# Nanobody mutations against a CGNR zinc finger protein

The target was a CGNR zinc finger domain-containing protein from Actinomycetes.

Target sequence: MVNVAQEAPAELEPVRTLLNSWLIPNDTREPDDRFDAYADDAEVAAGDRGTVRDLRDDLRAAVEGSTGTDAVANRWIDRLNLRPLVSDGEITYRHSAGRAGDVLAAVLTAVGSGRWARLKACPDCRWVFYDHTRNASKRWCLMTAGGPDGRSCGSIAKVRAYRDRQAAAAG

Starting nanobody, numbered sequentially along the chain: QLQLVESGGGLVQAGGSMRLSCAASGSGFWIYSGWHRQAPGKQRELVAAISYGFIRDDDSVKGRFTISRDNTKNTVYLQMNSLKVEDTAVYYCARSRNVFLHGGQYWGQGTQVTVSS

The predicted pose of the binder on its target:
Amino acid sequence: MVNVAQEAPAELEPVRTLLNSWLIPNDTREPDDRFDAYADDAEVAAGDRGTVRDLRDDLRAAVEGSTGTDAVANRWIDRLNLRPLVSDGEITYRHSAGRAGDVLAAVLTAVGSGRWARLKACPDCRWVFYDHTRNASKRWCLMTAGGPDGRSCGSIAKVRAYRDRQAAAAG
Amino acid sequence: QLQLVESGGGLVQAGGSMRLSCAASGSGFWIYSGWHRQAPGKQRELVAAISYGFIRDDDSVKGRFTISRDNTKNTVYLQMNSLKVEDTAVYYCARSRNVFLHGGQYWGQGTQVTVSS
Repeated sequence: MVNVAQEAPAELEPVRTLLNSWLIPNDTREPDDRFDAYADDAEVAAGDRGTVRDLRDDLRAAVEGSTGTDAVANRWIDRLNLRPLVSDGEITYRHSAGRAGDVLAAVLTAVGSGRWARLKACPDCRWVFYDHTRNASKRWCLMTAGGPDGRSCGSIAKVRAYRDRQAAAAG
Repeated sequence: QLQLVESGGGLVQAGGSMRLSCAASGSGFWIYSGWHRQAPGKQRELVAAISYGFIRDDDSVKGRFTISRDNTKNTVYLQMNSLKVEDTAVYYCARSRNVFLHGGQYWGQGTQVTVSS
């Protein structure tokens, strides 16, 4: 299933694509790492691939909430030696760290603009989506179990919550 | 029709300077702009890039080359100083609607830079 409505703004969508090179499909429930195919499609230079993969894993942990964004960002700023510049009243990051530096700079810019907080991982399948809602309140992706006719991750959670409330009210 | 037009190349003596320009025709919003070069018998390599949130330099030209852009002219520049014979190459402009260089970027025709000793 294609979740076009969950795309990030053009500046951040390539980061979301990188993060989604790893997922847990809700029909198999087995981790699926597609980094090599992603790196081919995105033309990541061979010498950059190991570092980009490591950065993907750490950024996923930050988006999933298993580690703090600040800690991940600060560690990678040091590792990649990103240098802030102020130009025309804006902060830009200078680096020589290949694709990983490009990715980290986009992440830091998104943190500064508040857009990073809108990248969220589905609690069920771990798919990373961008929350376009006015209050940043979306919690689940639109992926379906078992194909196009299956239940979405959000539908499964809503049905479960409804049944839990009905059980509590009866009790 | 979108086109990228490089200019400013030519012959220059070692130690000299040269400024390359890349203008984009047509209406469009560009996030990523970069300069690449290809020396005879070598693979094309990134020299410098500018995008939303970053400037990226290759170590081989760090301190000597500066990328910049003028969004009012839809043009990106490469200022090359302290030129060396090893900088001899065809220089290509690449631009993308995405923040990173990846498949789907647009390329110019290239401009020859020749540095004589």

All structures and binding changes described here were predicted by computer, and none was measured in the lab.

## Trial 1: R56N

R56N, in the nanobody's CDR2, was predicted to diminish binding sharply. The arginine had formed a salt bridge with target D102 and rested against target H95 and G98. Asparagine is shorter and neutral, so it probably could not replace these interactions. The variant could not be placed reliably on the target, and the starting design remained the running best.

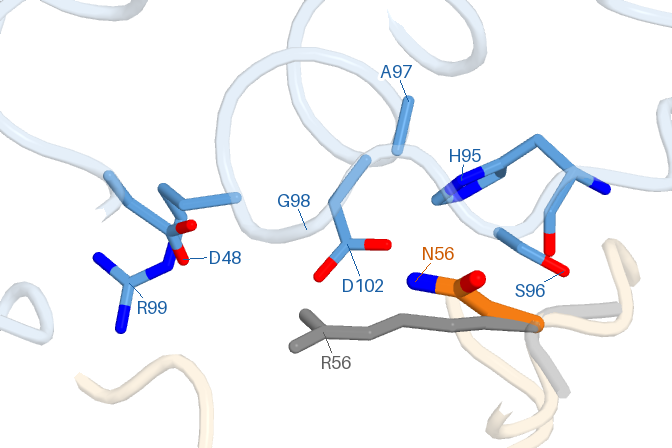
R56N overlaid on the earlier pose, with the old side chain in gray, the new one in orange, and target residues including D48, H95 and D102 in blue. These views use one predicted model apiece and draw its polar contacts as dashes; the text goes by what most predictions agree on, which may be fewer bonds.

## Trial 2: R97E and L101D

With R97E and L101D in CDR3, predicted binding was essentially unchanged. Neither arginine nor glutamate at binder position 97 made a steady contact. Position 101 kept its hydrogen bond to target R99, which used the binder's backbone and so needed no leucine side chain. Neither mutation was kept.

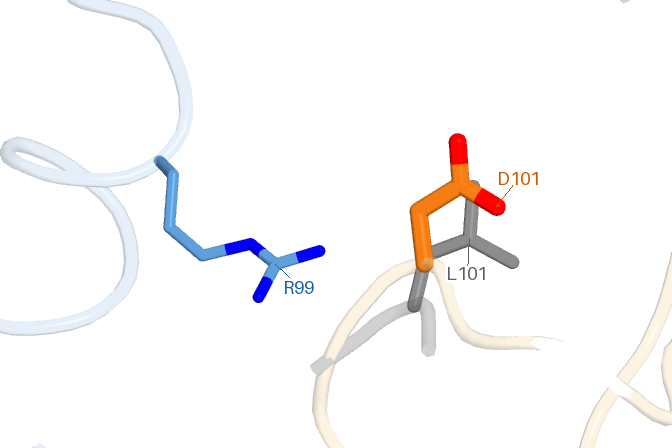
L101D beside target R99.

## Trial 3: F100L and G103A

The CDR3 pair F100L and G103A was favored by the calculation and gave the new running best. Leucine preserved the phenylalanine's contacts with target P14, R99 and D102, though not V103. G103 had only grazed target E43, whereas A103 formed a backbone hydrogen bond with target D41. Elsewhere, binder R56 gained a salt bridge to target D48, and binder H102 left target A42. A less flexible, resettled loop may explain the gain, but neither mutation was tested alone.

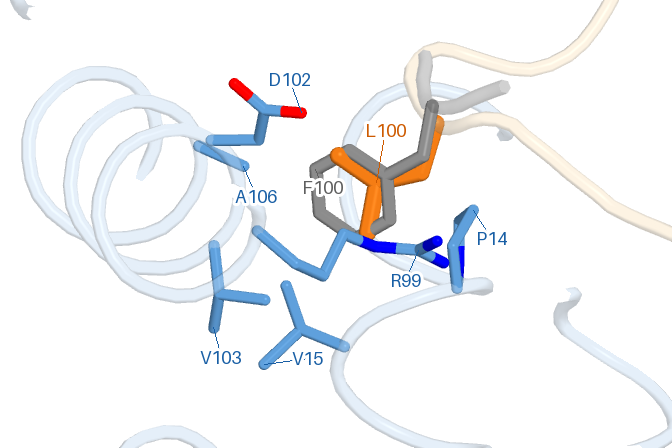
F100L among target P14, R99, D102 and V103.

## Trial 4: F54L and R56S

Predicted binding was greatly reduced by F54L and R56S, and both were discarded. Binder F54 had lain against D102 and A105 on a target helix, while R56 had paired with target D48 and D102. No dependable pose emerged. Losing the positive charge could account for the drop, although the missing aromatic ring may have added to it.

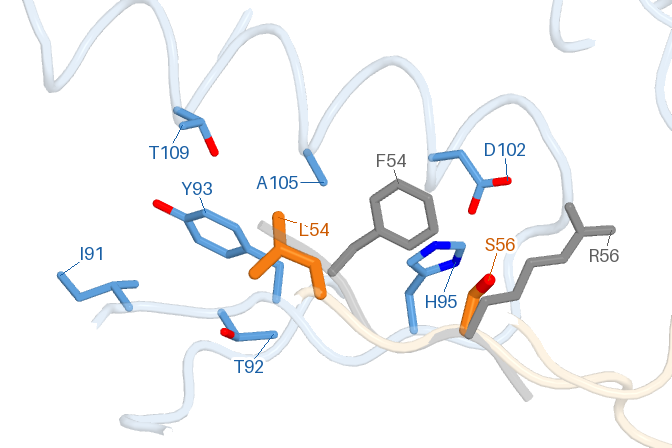
F54L and R56S overlaid on the earlier pose, near target Y93, H95, D102 and A105.

## Trial 5: I55F and Q105Y

I55F in CDR2 with Q105Y in CDR3 was strongly disfavored, leaving the running best unchanged. I55 had touched target T92 and paired its backbone with target Y93 and H95, like a neighboring strand in a sheet. Q105 had only brushed target E43. Replacing a strand-favoring isoleucine with a bulky ring seems the likelier cause, but the variant had no reliable pose and the mutations were not separated.

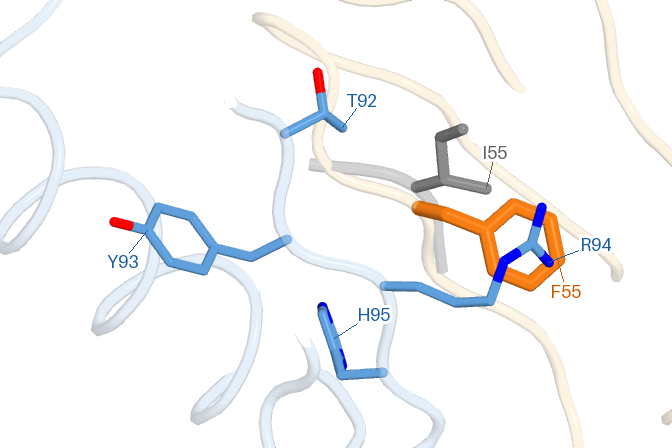
I55F overlaid on the earlier pose, alongside target T92 to H95.

## Trial 6: R56H

R56H caused a large loss of predicted binding and was rejected. The placement of the nanobody again became uncertain. Histidine is shorter than arginine and mostly uncharged at neutral pH, so it was presumably unable to bridge target D48 and D102.

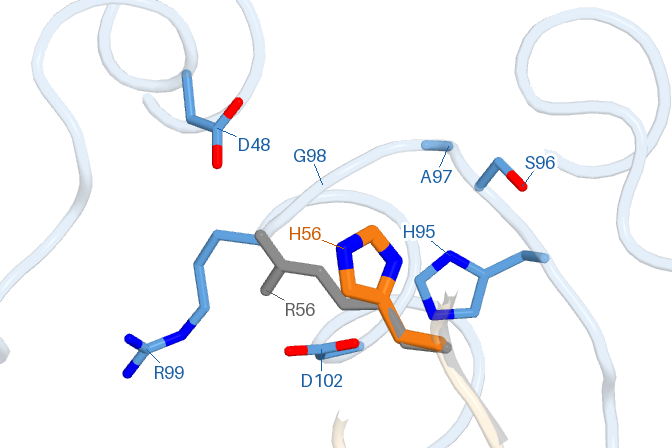
R56H overlaid on the earlier pose, near target D48, H95, G98 and D102.

## Trial 7: L101D

On its own, L101D was predicted to diminish binding, so leucine stayed. The aspartate kept the backbone hydrogen bond to target R99 and added a salt bridge with it. However, binder V99 lost contact with target P14, and binder A103 lost its bond to target D41. The new charge pair may have come at the expense of the loop's overall fit. The neutral result in trial 2 had involved a different CDR3 and the accompanying R97E.

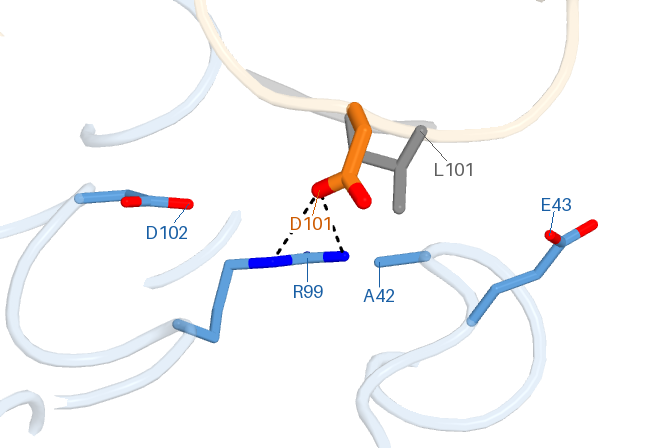
L101D with target A42, E43, R99 and D102.

## Trial 8: V99A and A103P

The calculation disfavored V99A combined with A103P, and neither was retained. Valine had nestled against target E11 and P14, but alanine found no steady contact. Proline, which lacks a backbone amide hydrogen, lost the bond to target D41 and only skimmed target A42, E43 and R99. New contacts elsewhere, including binder H102 against target D41, apparently did not compensate.

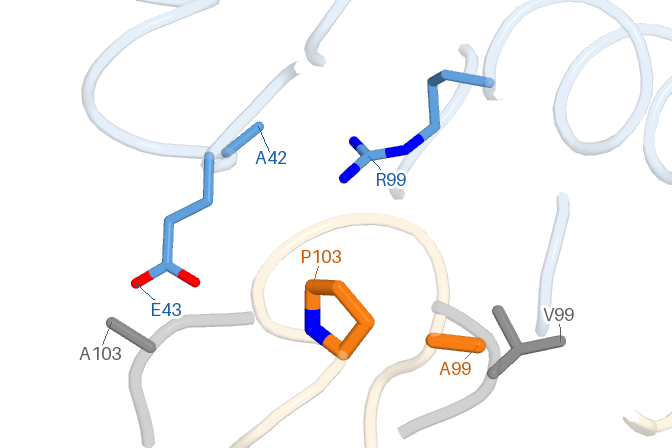
The A103P and V99A variant near target A42, E43 and R99, with the old binder overlaid on the new pose.

## Trial 9: I31L

I31L, in CDR1, was predicted to boost binding and joined F100L and G103A in the running best. Isoleucine had scarcely reached target A10, whereas leucine settled against both A10 and E11. Binder V99 also gained a backbone hydrogen bond with target A10, while binder D57 lost one to target S96. Leucine branches farther from the backbone, which probably suited the shape of the target loop around A10.

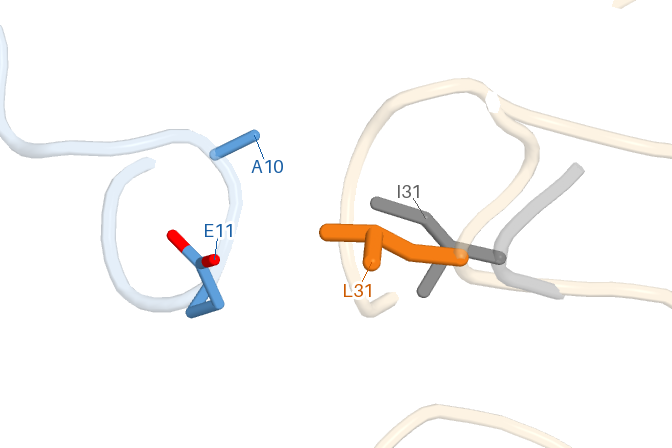
I31L next to target A10 and E11.

## Trial 10: V99A

Predicted binding was reduced by V99A alone, so valine remained. Alanine held the backbone bond to target A10 and the contact with target E11, but no longer reached target P14. This suggests that valine's nonpolar contact with the proline ring mattered.

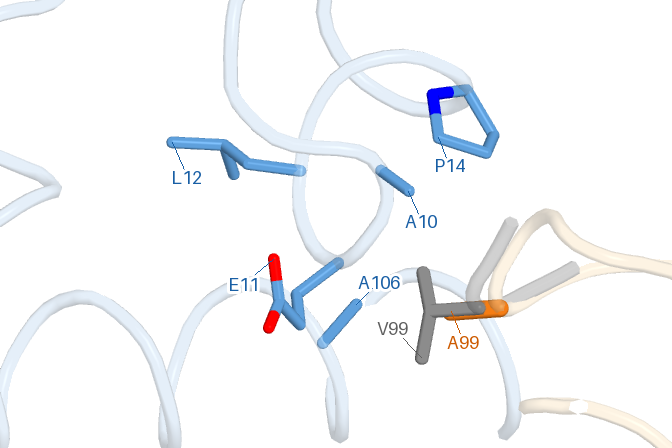
V99A with target A10, E11 and P14.

## Trial 11: F54N and I55P

F54N together with I55P was heavily disfavored and dropped. F54 had sat against target Y93, D102 and A105, and I55 had hydrogen-bonded to the target strand at Y93 and H95. The variant gave no trustworthy pose. Asparagine offers little nonpolar surface and proline cannot donate a backbone hydrogen bond, so either could have undermined CDR2.

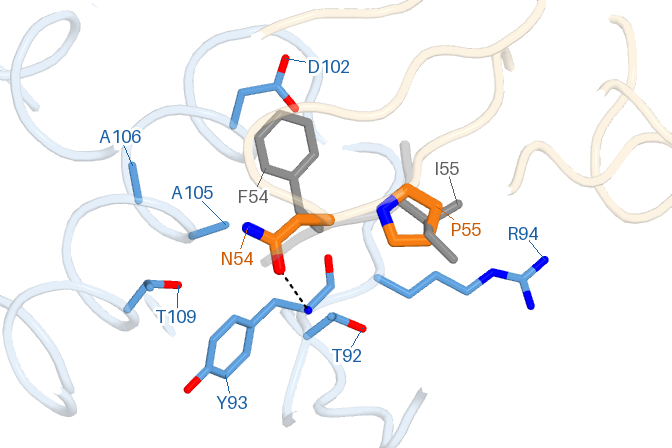
F54N and I55P near target T92, Y93, R94, D102 and A105.

## Trial 12: R56N

Repeated on the running best, R56N again cut predicted binding severely and was not kept. Arginine had bridged target D48 and D102 despite the nearby positive charge of target R99, and asparagine yielded no reliable pose. The gains in CDR1 and CDR3 evidently could not make up for its removal.

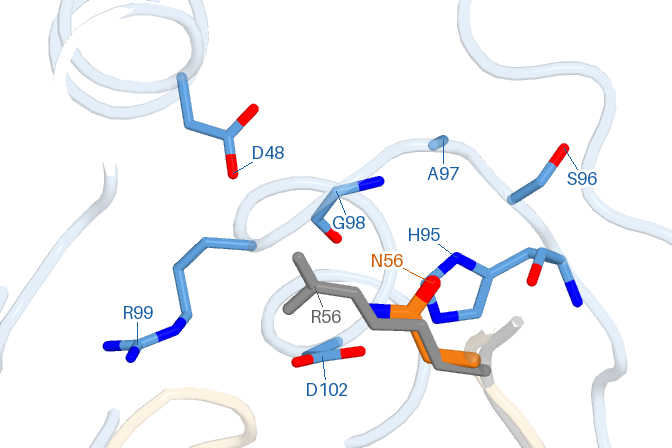
R56N overlaid on the earlier pose, near target D48, R99 and D102.

## Trial 13: F29N

The CDR1 mutation F29N left predicted binding about the same and was not adopted. Neither side chain engaged the target steadily, which probably explains the tolerance. Binder V99 lost its backbone bond to target A10 at no clear cost.

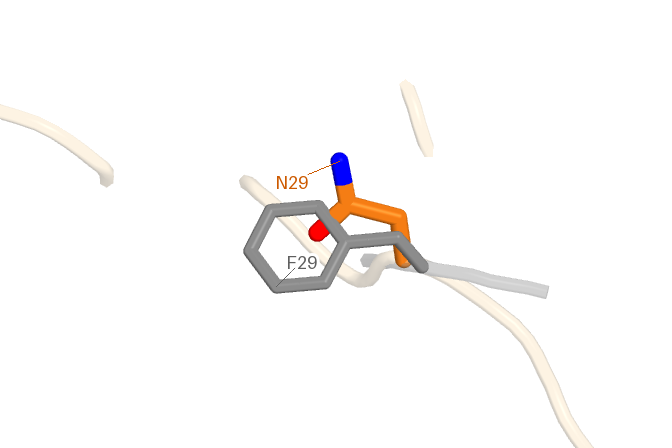
F29N, with no target residue close enough to draw.

## Trial 14: R97T

R97T was disfavored by the calculation, and arginine stayed. Both residues made only glancing contact with target A10. The bond between binder V99 and target A10 disappeared, but that had been tolerated in trial 13, so the contacts do not clearly explain this result.

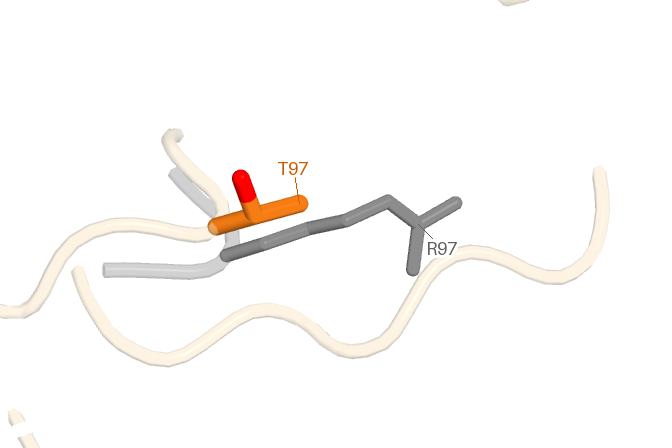
R97T, with no target residue within drawing range.

## Trial 15: G53A and L101G

G53A in CDR2 and L101G in CDR3 together reduced predicted binding and were set aside. A53 kept the backbone bond to target Y93 and added contact with target A105, while G101 gave up a faint contact with target A42. Binder R56 lost its salt bridge to target D48, and binder V99 its bond to target A10. The added methyl group may have shifted CDR2, or the new glycine may have loosened CDR3.

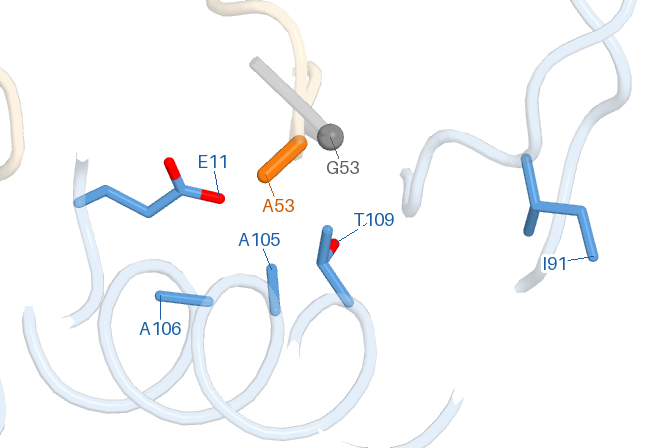
G53A with target E11, I91, A105 and T109.

## Trial 16: G53A and R97E

Pairing G53A with R97E was predicted to diminish binding, and the running best stood. E97 lost the arginine's light contact with target A10. A53 again met target A105, and binder R56 again parted from target D48. Binder I55 also left target T92, and binder D57 lost its salt bridge to target R94. The recurring pattern suggests that alanine displaced CDR2, although G53A was never tested alone.

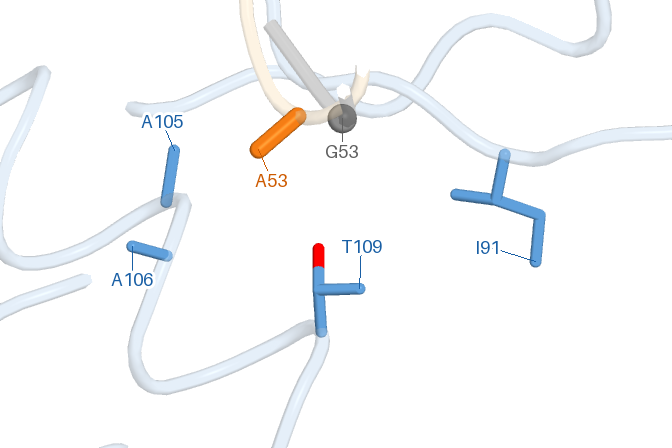
G53A with target I91, A105, A106 and T109.

## The design with I31L, F100L and G103A

The best design overall carried I31L, F100L and G103A. Its predicted binding was improved over the start, and its interface was modelled with confidence.

Final sequence: QLQLVESGGGLVQAGGSMRLSCAASGSGFWLYSGWHRQAPGKQRELVAAISYGFIRDDDSVKGRFTISRDNTKNTVYLQMNSLKVEDTAVYYCARSRNVLLHAGQYWGQGTQVTVSS

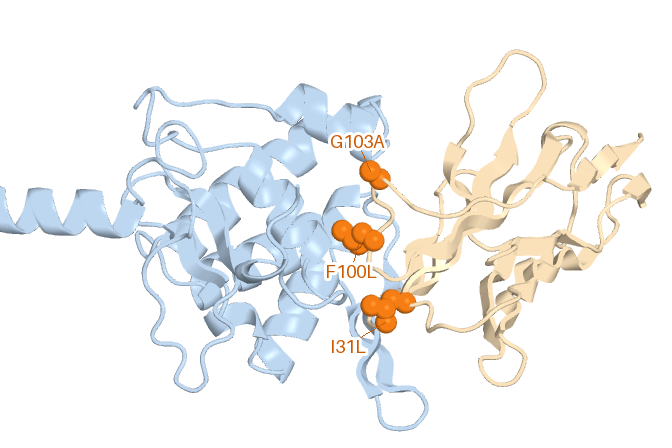
The whole final complex, with the target in pale blue, the binder in pale orange, and the I31L, F100L and G103A side chains as orange spheres.

## What the predictions favor

The predictions favored a CDR2 that paired with the target strand at Y93 and H95 through the backbones of binder G53, I55 and D57. The clearest side-chain requirement was a long, positive arginine at binder position 56, facing target D48 and D102. The best design also kept aromatic F54 against the target helix, branched I55 along the strand and acidic D57 opposite target R94.

Around target A10, E11 and P14, medium-sized aliphatic side chains were preferred: leucine at binder position 31 and valine at 99. Leucine at 100 was favored together with alanine at 103.

The calculations argued against replacing binder R56, shrinking V99, or introducing L101D or R97T alone. Less directly, the paired mutations argued against enlarging G53 or altering F54 and I55. An added salt bridge or packing contact brought no predicted benefit in several variants that lost established contacts elsewhere.